Substitutions in a nanobody against acyl carrier protein

The target is acyl carrier protein from Eubacteriales.

Target sequence: MDPQKNDLTEQEELKILGEILEAYIDTPIEKDAFLISDLGLDSFLIVYFISEVDDRFGVTIEMPEHVEYMTVQDVLDQLNQKN

Starting nanobody, numbered sequentially along the chain: QVQLQESGGGLVQAGGSLRLSCAASGRTFSILVMGWYRQAPGKEREFVATIARRGITLYADSVKGRFTISRDNAKNTVYLQMNSLKPEDTAVYYCAALVSLGGSGSGPPLSLYTYWGQGTQVTVSS

Here is the predicted structure of the unmutated complex.
């Protein structure tokens, strides 16, 4: 019985996302946080973040047309779709 | 430690095109993200475009469809192709890079630094 193909729960994925941003953000990230307005990521850090997600999970996150509305949950949803 | 050198600015008529270049130099670095910001007189510096080492891009809404960022990893150089230029694009354009210094990394970098160029003037006349 294998609960997930990628061997990671959503909670484990969220922890890894937090580790990627640890050098920039001191507080735990929440799933509903907006990358820009809540986490304070600028355009460089967003692109860095998505590139690190690709490296860690092997998933290239699709950037939305209006990135100001992108949340941590949007990233998690894409990680789980590739499963 | 890392130096950014912009080129390609100048004066151009509205509707015209320019191509900006920015070359990064220095030793023992990994350039994770490169990109462009701009600042018009009396305004705050604003984001224009970025590109990650692996080709992921992001553009400001005001330039989508007109500007294209690209990168030559062998030359550590980023380019900004600016088409259909408008007087509102008049600004000093700054190259910026997010850099991981020291060694090659497998896993997250220990230190991230942002470096800026001196800027290149772009003037679009009506």
């Amino acid at each position: 019985m294998d609960p997930q193909k990628n061997d990671l729960t959503e909670q484990e994925e969220l922890k890894i996302l937090g580790e990627i941003l640890e050098a920039y953000i001191d507080t735990p990230i929440e799933k509903d946080a907006f990358l820009i307005s809540d986490l304070g990521l600028d355009s460089f850090l967003i692109v860095y973040f998505i590139s690190e997600v690709d490296d860690r999970f092997g998933v290239t996150i699709e950037m939305p047309e209006h990135v100001e509305y992108m949340t941590v949950q949007d990233v998690l949803d894409q990680l789980n779709q590739k499963n | 430690q890392v130096q950014l050198q912009e080129s390609g600015g100048g004066l151009v008529q509205a509707g015209g095109s320019l191509r900006l270049s920015c070359a990064a130099s220095g030793r023992t670095f990994s350039i994770l993200v490169m990109g462009w910001y701009r600042q018009a007189p009396g305004k705050e510096r604003e984001f224009v475009a970025t590109i990650a080492r692996r080709g992921i891009t992001l553009y400001a809404d005001s330039v989508k469809g007109r500007f294209t960022i690209s990168r030559d990893n062998a030359k550590n150089t980023v380019y900004l192709q600016m088409n259909s230029l408008k007087p509102e694009d008049t600004a000093v354009y700054y190259c910026a890079a997010l850099v991981s210094l020291g060694g090659s990394g497998s896993g997250p970098p220990l230190s991230l630094y942002t470096y800026w160029g001196q800027g290149t003037q772009v003037t679009v006349s009506s």

All structures and binding effects here are computed predictions, and none is measured.

Q: Is the R54L/T57Y/L58Y mutant predicted to gain or lose affinity for the target?

A: It loses predicted affinity, so the starting nanobody remains the parent sequence, the best design so far. All three positions lie in the binder's CDR2, where Arg54 forms a salt bridge with target Asp55, Leu58 rests on target Ser43 and Val47, and Thr57 has no stable contact. The mutant cannot be placed reliably on the target, leaving the cause unresolved.

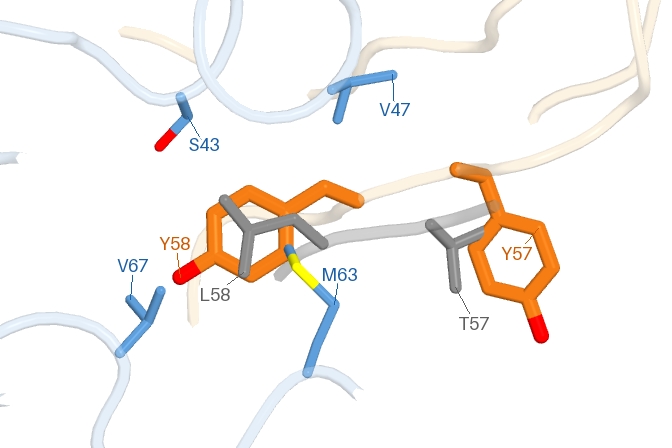
L58Y and T57Y with target Ser43, Val47, Met63 and Val67, showing old side chains in gray, new ones in orange and target residues in blue. Here and below, any dashes link polar atoms that lie close in one sampled model; the description keeps to bonds found in a majority of the models.

Q: Would L98G/L101D/P108S be expected to compromise the binder's hold?

A: Yes, the modelled hold weakens, and the substitutions are dropped. In CDR3, Leu98 lies against target Tyr48, whereas glycine only grazes target Phe44. Binder positions 101 and 108 have no lasting contact before or after. Losing the leucine side chain may be the cost, despite new contacts from binder Thr50 to target Val47 and binder Pro109 to target Ala23.

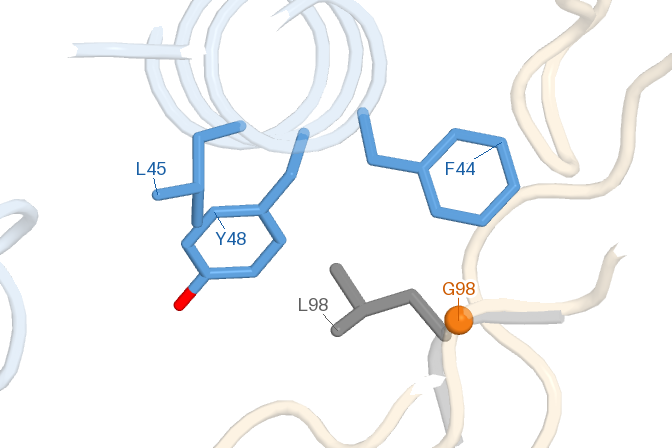
L98G with target Phe44, Leu45 and Tyr48.

Q: True or false: L98F/P109M/L112V makes the nanobody a weaker predicted binder.

A: True, it is predicted to be weaker, and the parent sequence stays. Binder Phe98 reaches target Tyr24, Phe44 and Leu45 as well as Tyr48. Elsewhere in CDR3, position 112 trades target Tyr48 for Tyr24, and Met109 loses proline's faint touch on Tyr48. Broader contact at one position does not guarantee a better design.

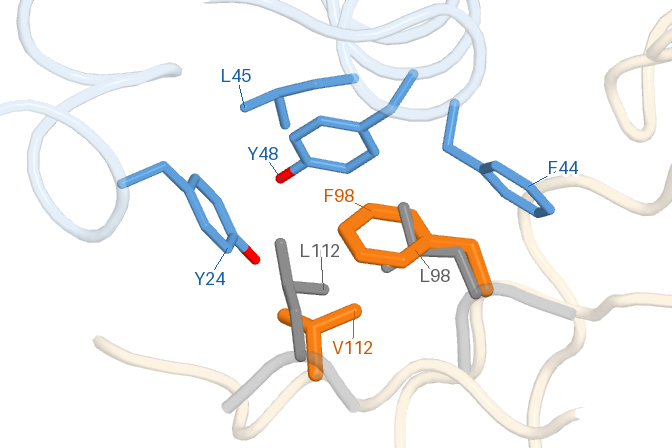
L98F and L112V with target Tyr24, Phe44, Leu45 and Tyr48.

Q: Is G35A bad news for predicted binding?

A: Yes, predicted binding suffers, so glycine stays. The added methyl group in CDR1 turns a marginal contact with target Phe44 into packing, and binder Thr114 also meets that ring, but binder Leu98 leaves target Tyr48. A side chain here may shift how the target sits against the nanobody.

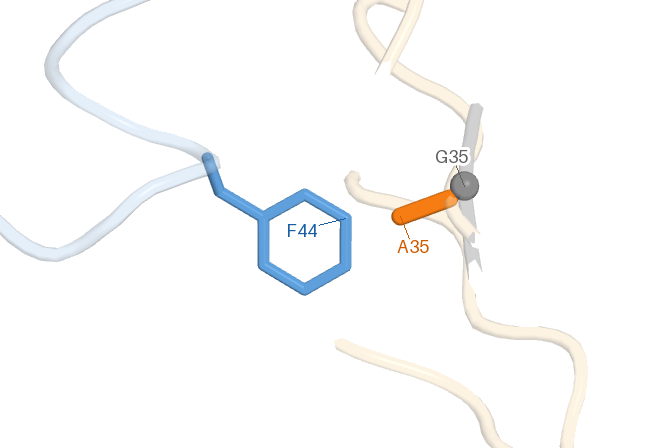
G35A with target Phe44.

Q: Does V33M/A97W/L112V raise or lower computed affinity?

A: It lowers computed affinity sharply and is discarded. In the parent sequence, CDR1 Val33 nestles among target Phe44, Val47 and Tyr48, while in CDR3 Ala97 skims Phe44 and Leu112 meets Tyr48. The mutant yields no dependable complex. Crowding by methionine or tryptophan is plausible, but the substitutions cannot be separated.

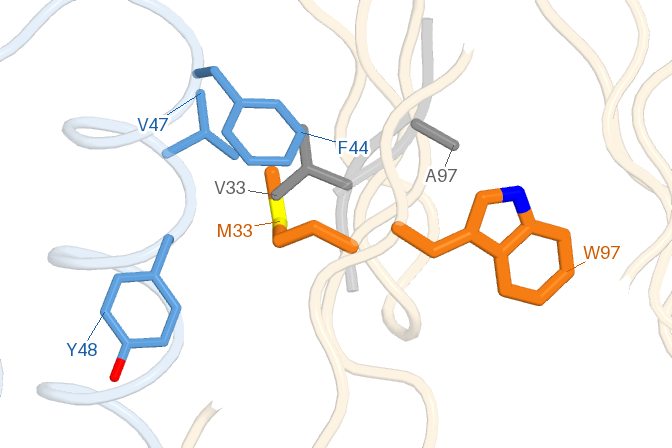
V33M and A97W with target Phe44, Val47 and Tyr48.

Q: Is L32K/L58D/L98I likely to loosen the modelled grip on the target?

A: Yes, the modelled grip loosens, and nothing is kept. Binder Lys32 retains target Tyr48 and adds a salt bridge to Glu52, while binder Ile98 touches target Phe44 as well as Tyr48. Binder Asp58 hydrogen-bonds to target Ser43, but both it and binder Val33 lose target Val47. The new polar contacts may not repay the lost hydrophobic packing, even with binder Thr50 now reaching Val47.

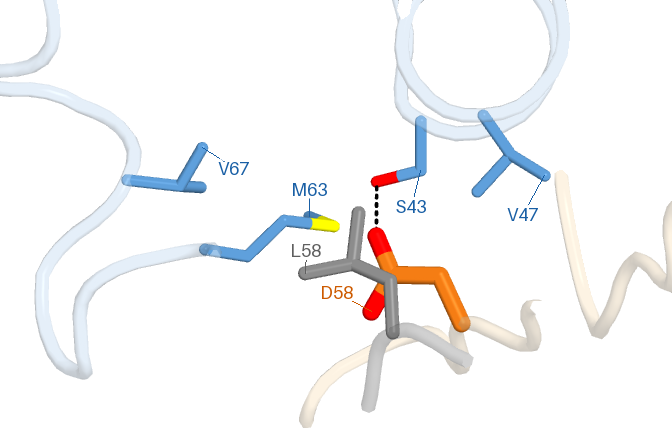
L58D with target Ser43, Val47, Met63 and Val67.

Q: True or false: L58D/P109E weakens predicted binding.

A: True, predicted binding is far weaker, and the parent sequence stands. Acids replace binder Leu58, on target Ser43 and Val47, and binder Pro109, at the edge of target Tyr48. No trustworthy binding arrangement emerges. Extra negative charge may be unwelcome near hydrophobic patches on an already acidic target.

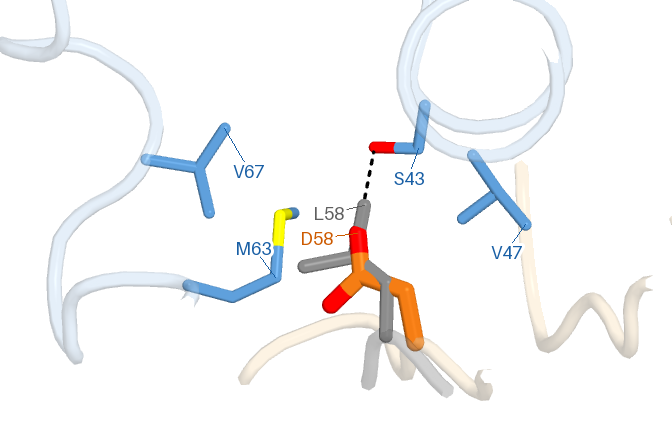
L58D beside target Ser43, Val47, Met63 and Val67.

Q: Does A52Y/P108Y/P109Y spell trouble for modelled binding?

A: Yes, modelled binding suffers badly, and the mutant is set aside. In the parent sequence, CDR2 Ala52 brushes target Val47 and Ser51, and the two CDR3 prolines make little or no contact. Tyrosine may be too bulky at position 52, though the mutant's placement is too uncertain to show this.

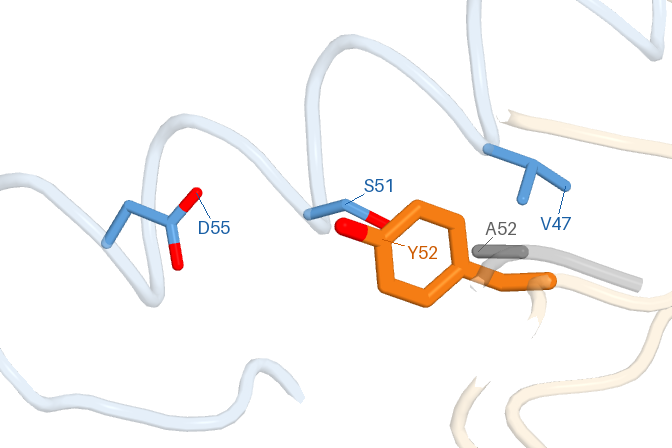
A52Y with target Val47, Ser51 and Asp55.

Q: Should A52V/A97G/P109A be expected to gain or lose affinity?

A: It is expected to lose a great deal and is not kept. The original binder residues only graze the target: Ala52 at Val47 and Ser51, Ala97 at Phe44, and Pro109 at Tyr48. With no reliable complex for the mutant, contacts cannot explain the drop. Branched valine might crowd the interface, or glycine might loosen the base of CDR3.

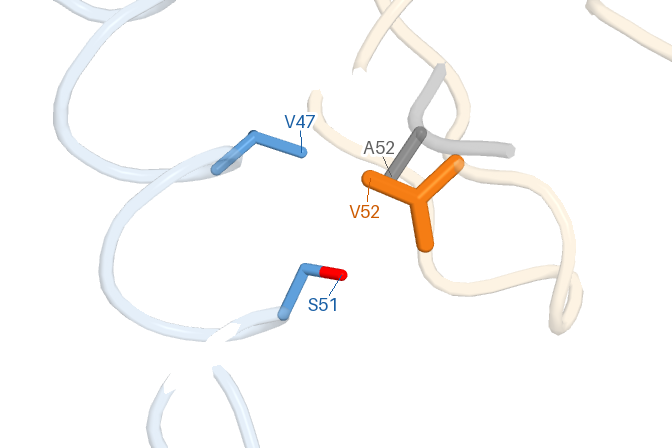
A52V with target Val47 and Ser51.

Q: Would G35E/R54I likely compromise the predicted hold?

A: Yes, the predicted hold weakens, and both substitutions are dropped. Binder Glu35 hydrogen-bonds to target Ser43 and presses against Phe44, while binder Ile54 exchanges the salt bridge for packing against target Ser51 and Asp54. Other contacts reshuffle, with binder Thr50 leaving target Phe44 and binder Phe47 and Leu58 leaving target Ser43. As with G35A, filling the space beside Phe44 may disturb the fit.

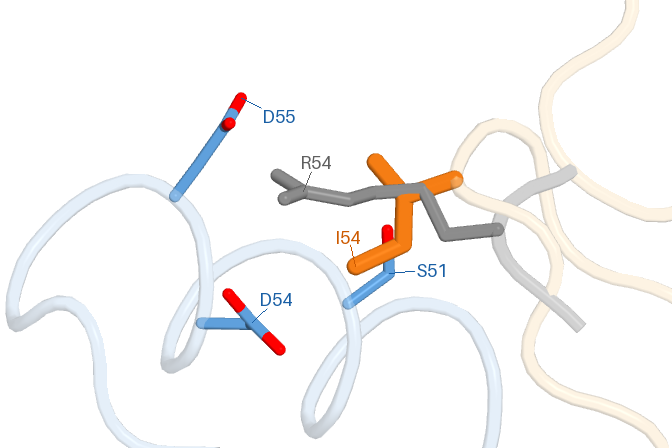
R54I with target Ser51, Asp54 and Asp55.

Q: True or false: R54G/L58K gives a weaker binder in the predictions.

A: True, it is predicted to be weaker, so the parent sequence is unchanged. Binder Gly54 gives up the salt bridge to target Asp55. Binder Lys58 still lies on target Ser43 and Val47, but brings a charge to a partly hydrophobic spot. Either substitution could contribute.

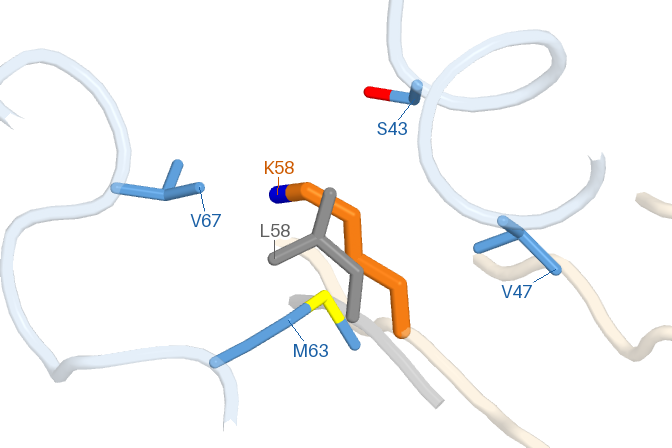
L58K with target Ser43, Val47, Met63 and Val67.

Q: Is R54D on its own bad news for computed binding?

A: No, computed binding is about the same, and arginine stays. The binder's new aspartate loses the bridge to target Asp55 and sits near the like charge of target Asp54, while binder Leu98 slips off target Tyr48. The aspartate's hydrogen bond and packing with target Ser51 may compensate. The salt bridge therefore seems replaceable, and its loss alone may not explain the earlier mutants at this position.

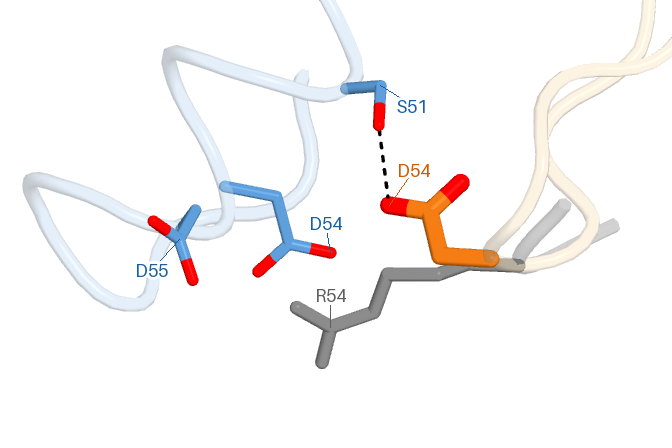
R54D with target Ser51, Asp54 and Asp55.

Q: Does the V33F mutant gain or lose predicted affinity?

A: It loses predicted affinity by a large margin, so valine stays. Binder Val33 fits against target Phe44, Val47 and Tyr48, and with phenylalanine there the nanobody finds no convincing placement. The likely reason is a space too tight for a larger side chain, which also fits the mutant containing V33M.

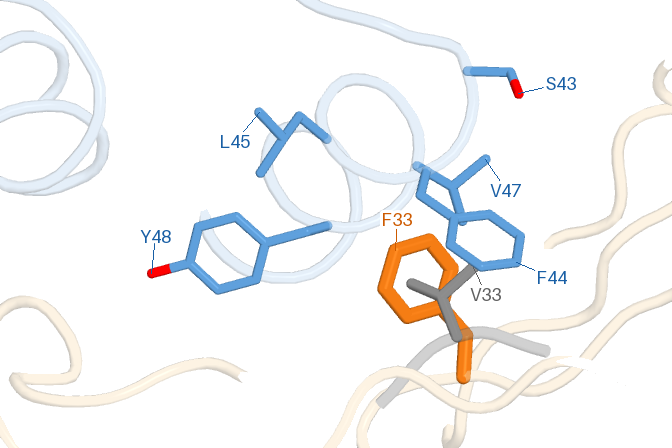
V33F with target Ser43, Phe44, Leu45, Val47 and Tyr48.

Q: Would P108S/L112F be expected to weaken the binder's hold?

A: No, the hold is predicted to tighten, and this becomes the parent sequence. Where binder Leu112 meets only target Tyr48, Phe112 spans Ala23, Leu45 and Tyr48. Binder Phe47, Thr50 and Leu110 gain target Phe44, Val47 and Ala23 respectively, although binder Leu98 loses Tyr48. Binder position 108 still has no stable contact, so the aromatic ring on this hydrophobic patch is the likelier cause, but it is not tested alone.

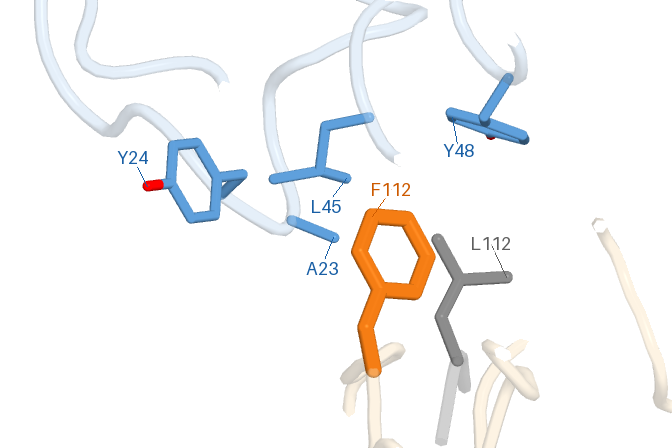
L112F with target Ala23, Tyr24, Leu45 and Tyr48.

Q: True or false: R53W/L110D/T114R weakens modelled binding.

A: False, modelled binding strengthens, and all three enter the parent sequence. Binder Arg53 and Thr114 have no steady partners before the change. Now Trp53 in CDR2 lies across target Tyr48, Ser51 and Glu52 and hydrogen-bonds to Asp55, while Arg114 in CDR3 forms a salt bridge with target Asp42. Binder Asp110 gives up leucine's contact with target Ala23. The broad ring and the charge pair could both help, but their shares are unknown.

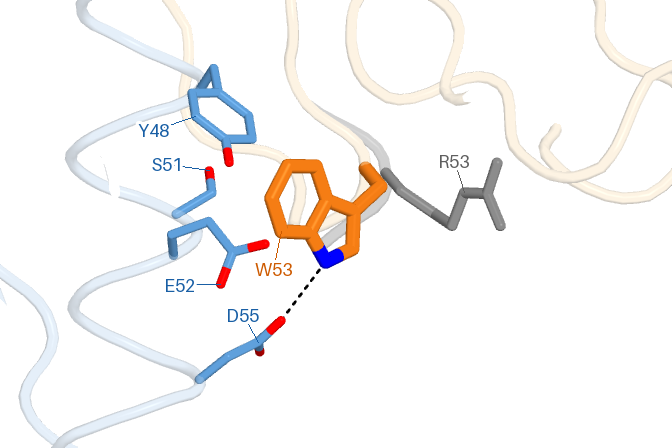
R53W with target Tyr48, Ser51, Glu52 and Asp55.

Q: Is L58I bad news for predicted binding?

A: Yes, predicted binding falls, and leucine stays. In this parent sequence Leu58 touches target Ser43 and Val67. Isoleucine meets target Val47 instead, and binder Trp53 loses its hydrogen bond to target Asp55. Both isomers are hydrophobic, so shape appears to matter here.

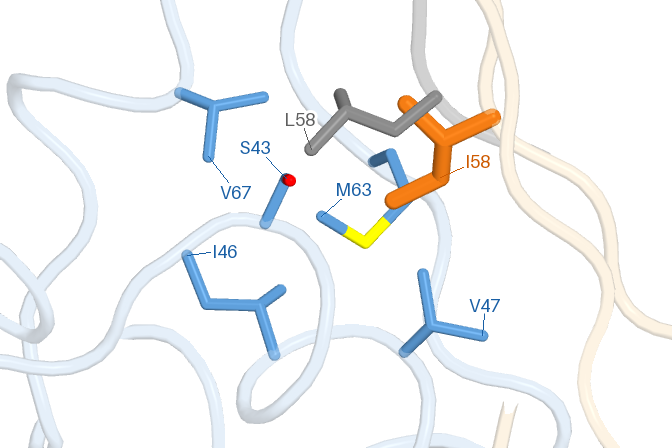
L58I with target Ser43, Ile46, Val47, Met63 and Val67.

Q: Is A52S computed to gain or lose affinity?

A: It gains computed affinity and joins the parent sequence. Binder Ala52 rests against target Val47, whereas serine hydrogen-bonds to target Ser51. Binder Leu58 regains Val47, and binder Thr50 leaves target Ser43. The hydroxyl seems to supply a polar partner with little added bulk, unlike the valine and tyrosine in earlier mutants.

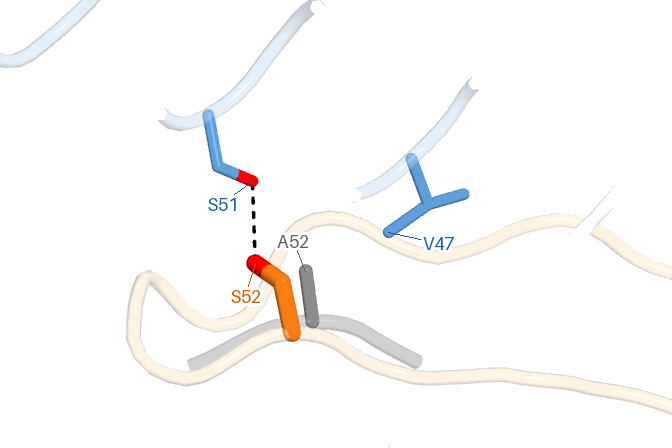
A52S with target Val47 and Ser51.

Q: Would R54K likely compromise the modelled hold?

A: Unlikely; the modelled hold stays about the same, and arginine is retained. Binder Arg54 by now lies against target Ser51 and Asp54 and forms salt bridges with Asp54 and Asp55. Lysine preserves these and adds packing against Asp55, suggesting that either long, positive side chain suits this acidic pair.

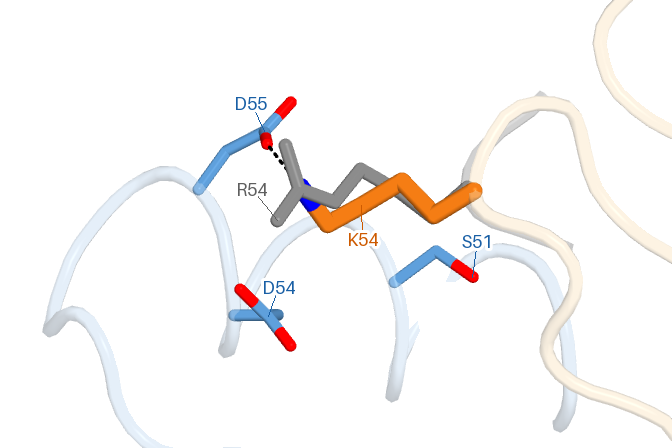
R54K with target Ser51, Asp54 and Asp55.

The best design overall carries A52S/R53W/P108S/L110D/L112F/T114R. It is predicted to bind far better than the starting nanobody, and its interface is modelled with confidence.

Final sequence: QVQLQESGGGLVQAGGSLRLSCAASGRTFSILVMGWYRQAPGKEREFVATISWRGITLYADSVKGRFTISRDNAKNTVYLQMNSLKPEDTAVYYCAALVSLGGSGSGSPDSFYRYWGQGTQVTVSS

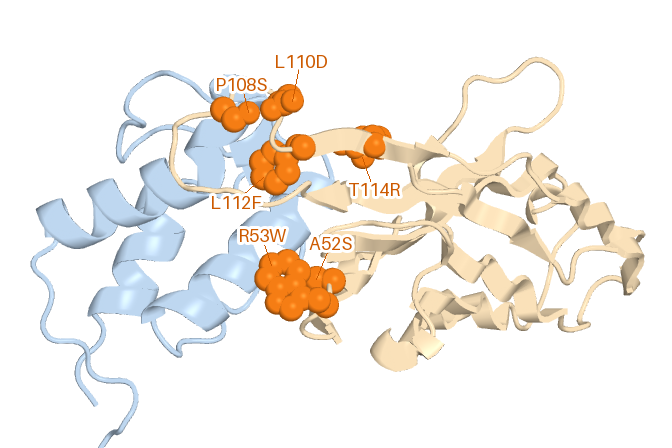
The final complex, with the target in pale blue, the binder in pale orange and side chains that differ from the start as orange spheres.

The predictions favor a close hydrophobic fit around the target helix bearing Phe44, Val47 and Tyr48. Binder Val33, Tyr37, Phe47, Thr50 and Ala96 surround Phe44, Thr50 and Leu58 cover Val47, and Leu32, Val33 and Leu98 meet Tyr48. An aromatic residue at binder position 112 extends this surface to target Ala23 and Tyr24.

Around that core, they favor a small hydrogen-bonding serine at binder position 52 for target Ser51, tryptophan at 53 along the helix, and arginine at 114 for target Asp42. Support for positions 53, 112 and 114 comes only from combined substitutions. Binder position 54 is more tolerant, with lysine or aspartate each about matching arginine where tried.

The predictions argue against enlarging binder Val33 or Gly35 and against replacing Leu58, even with isoleucine. Less directly, they disfavor bulky or branched residues at binder position 52, changes to Ala97 or Leu98, and polar contacts gained at the expense of the hydrophobic core.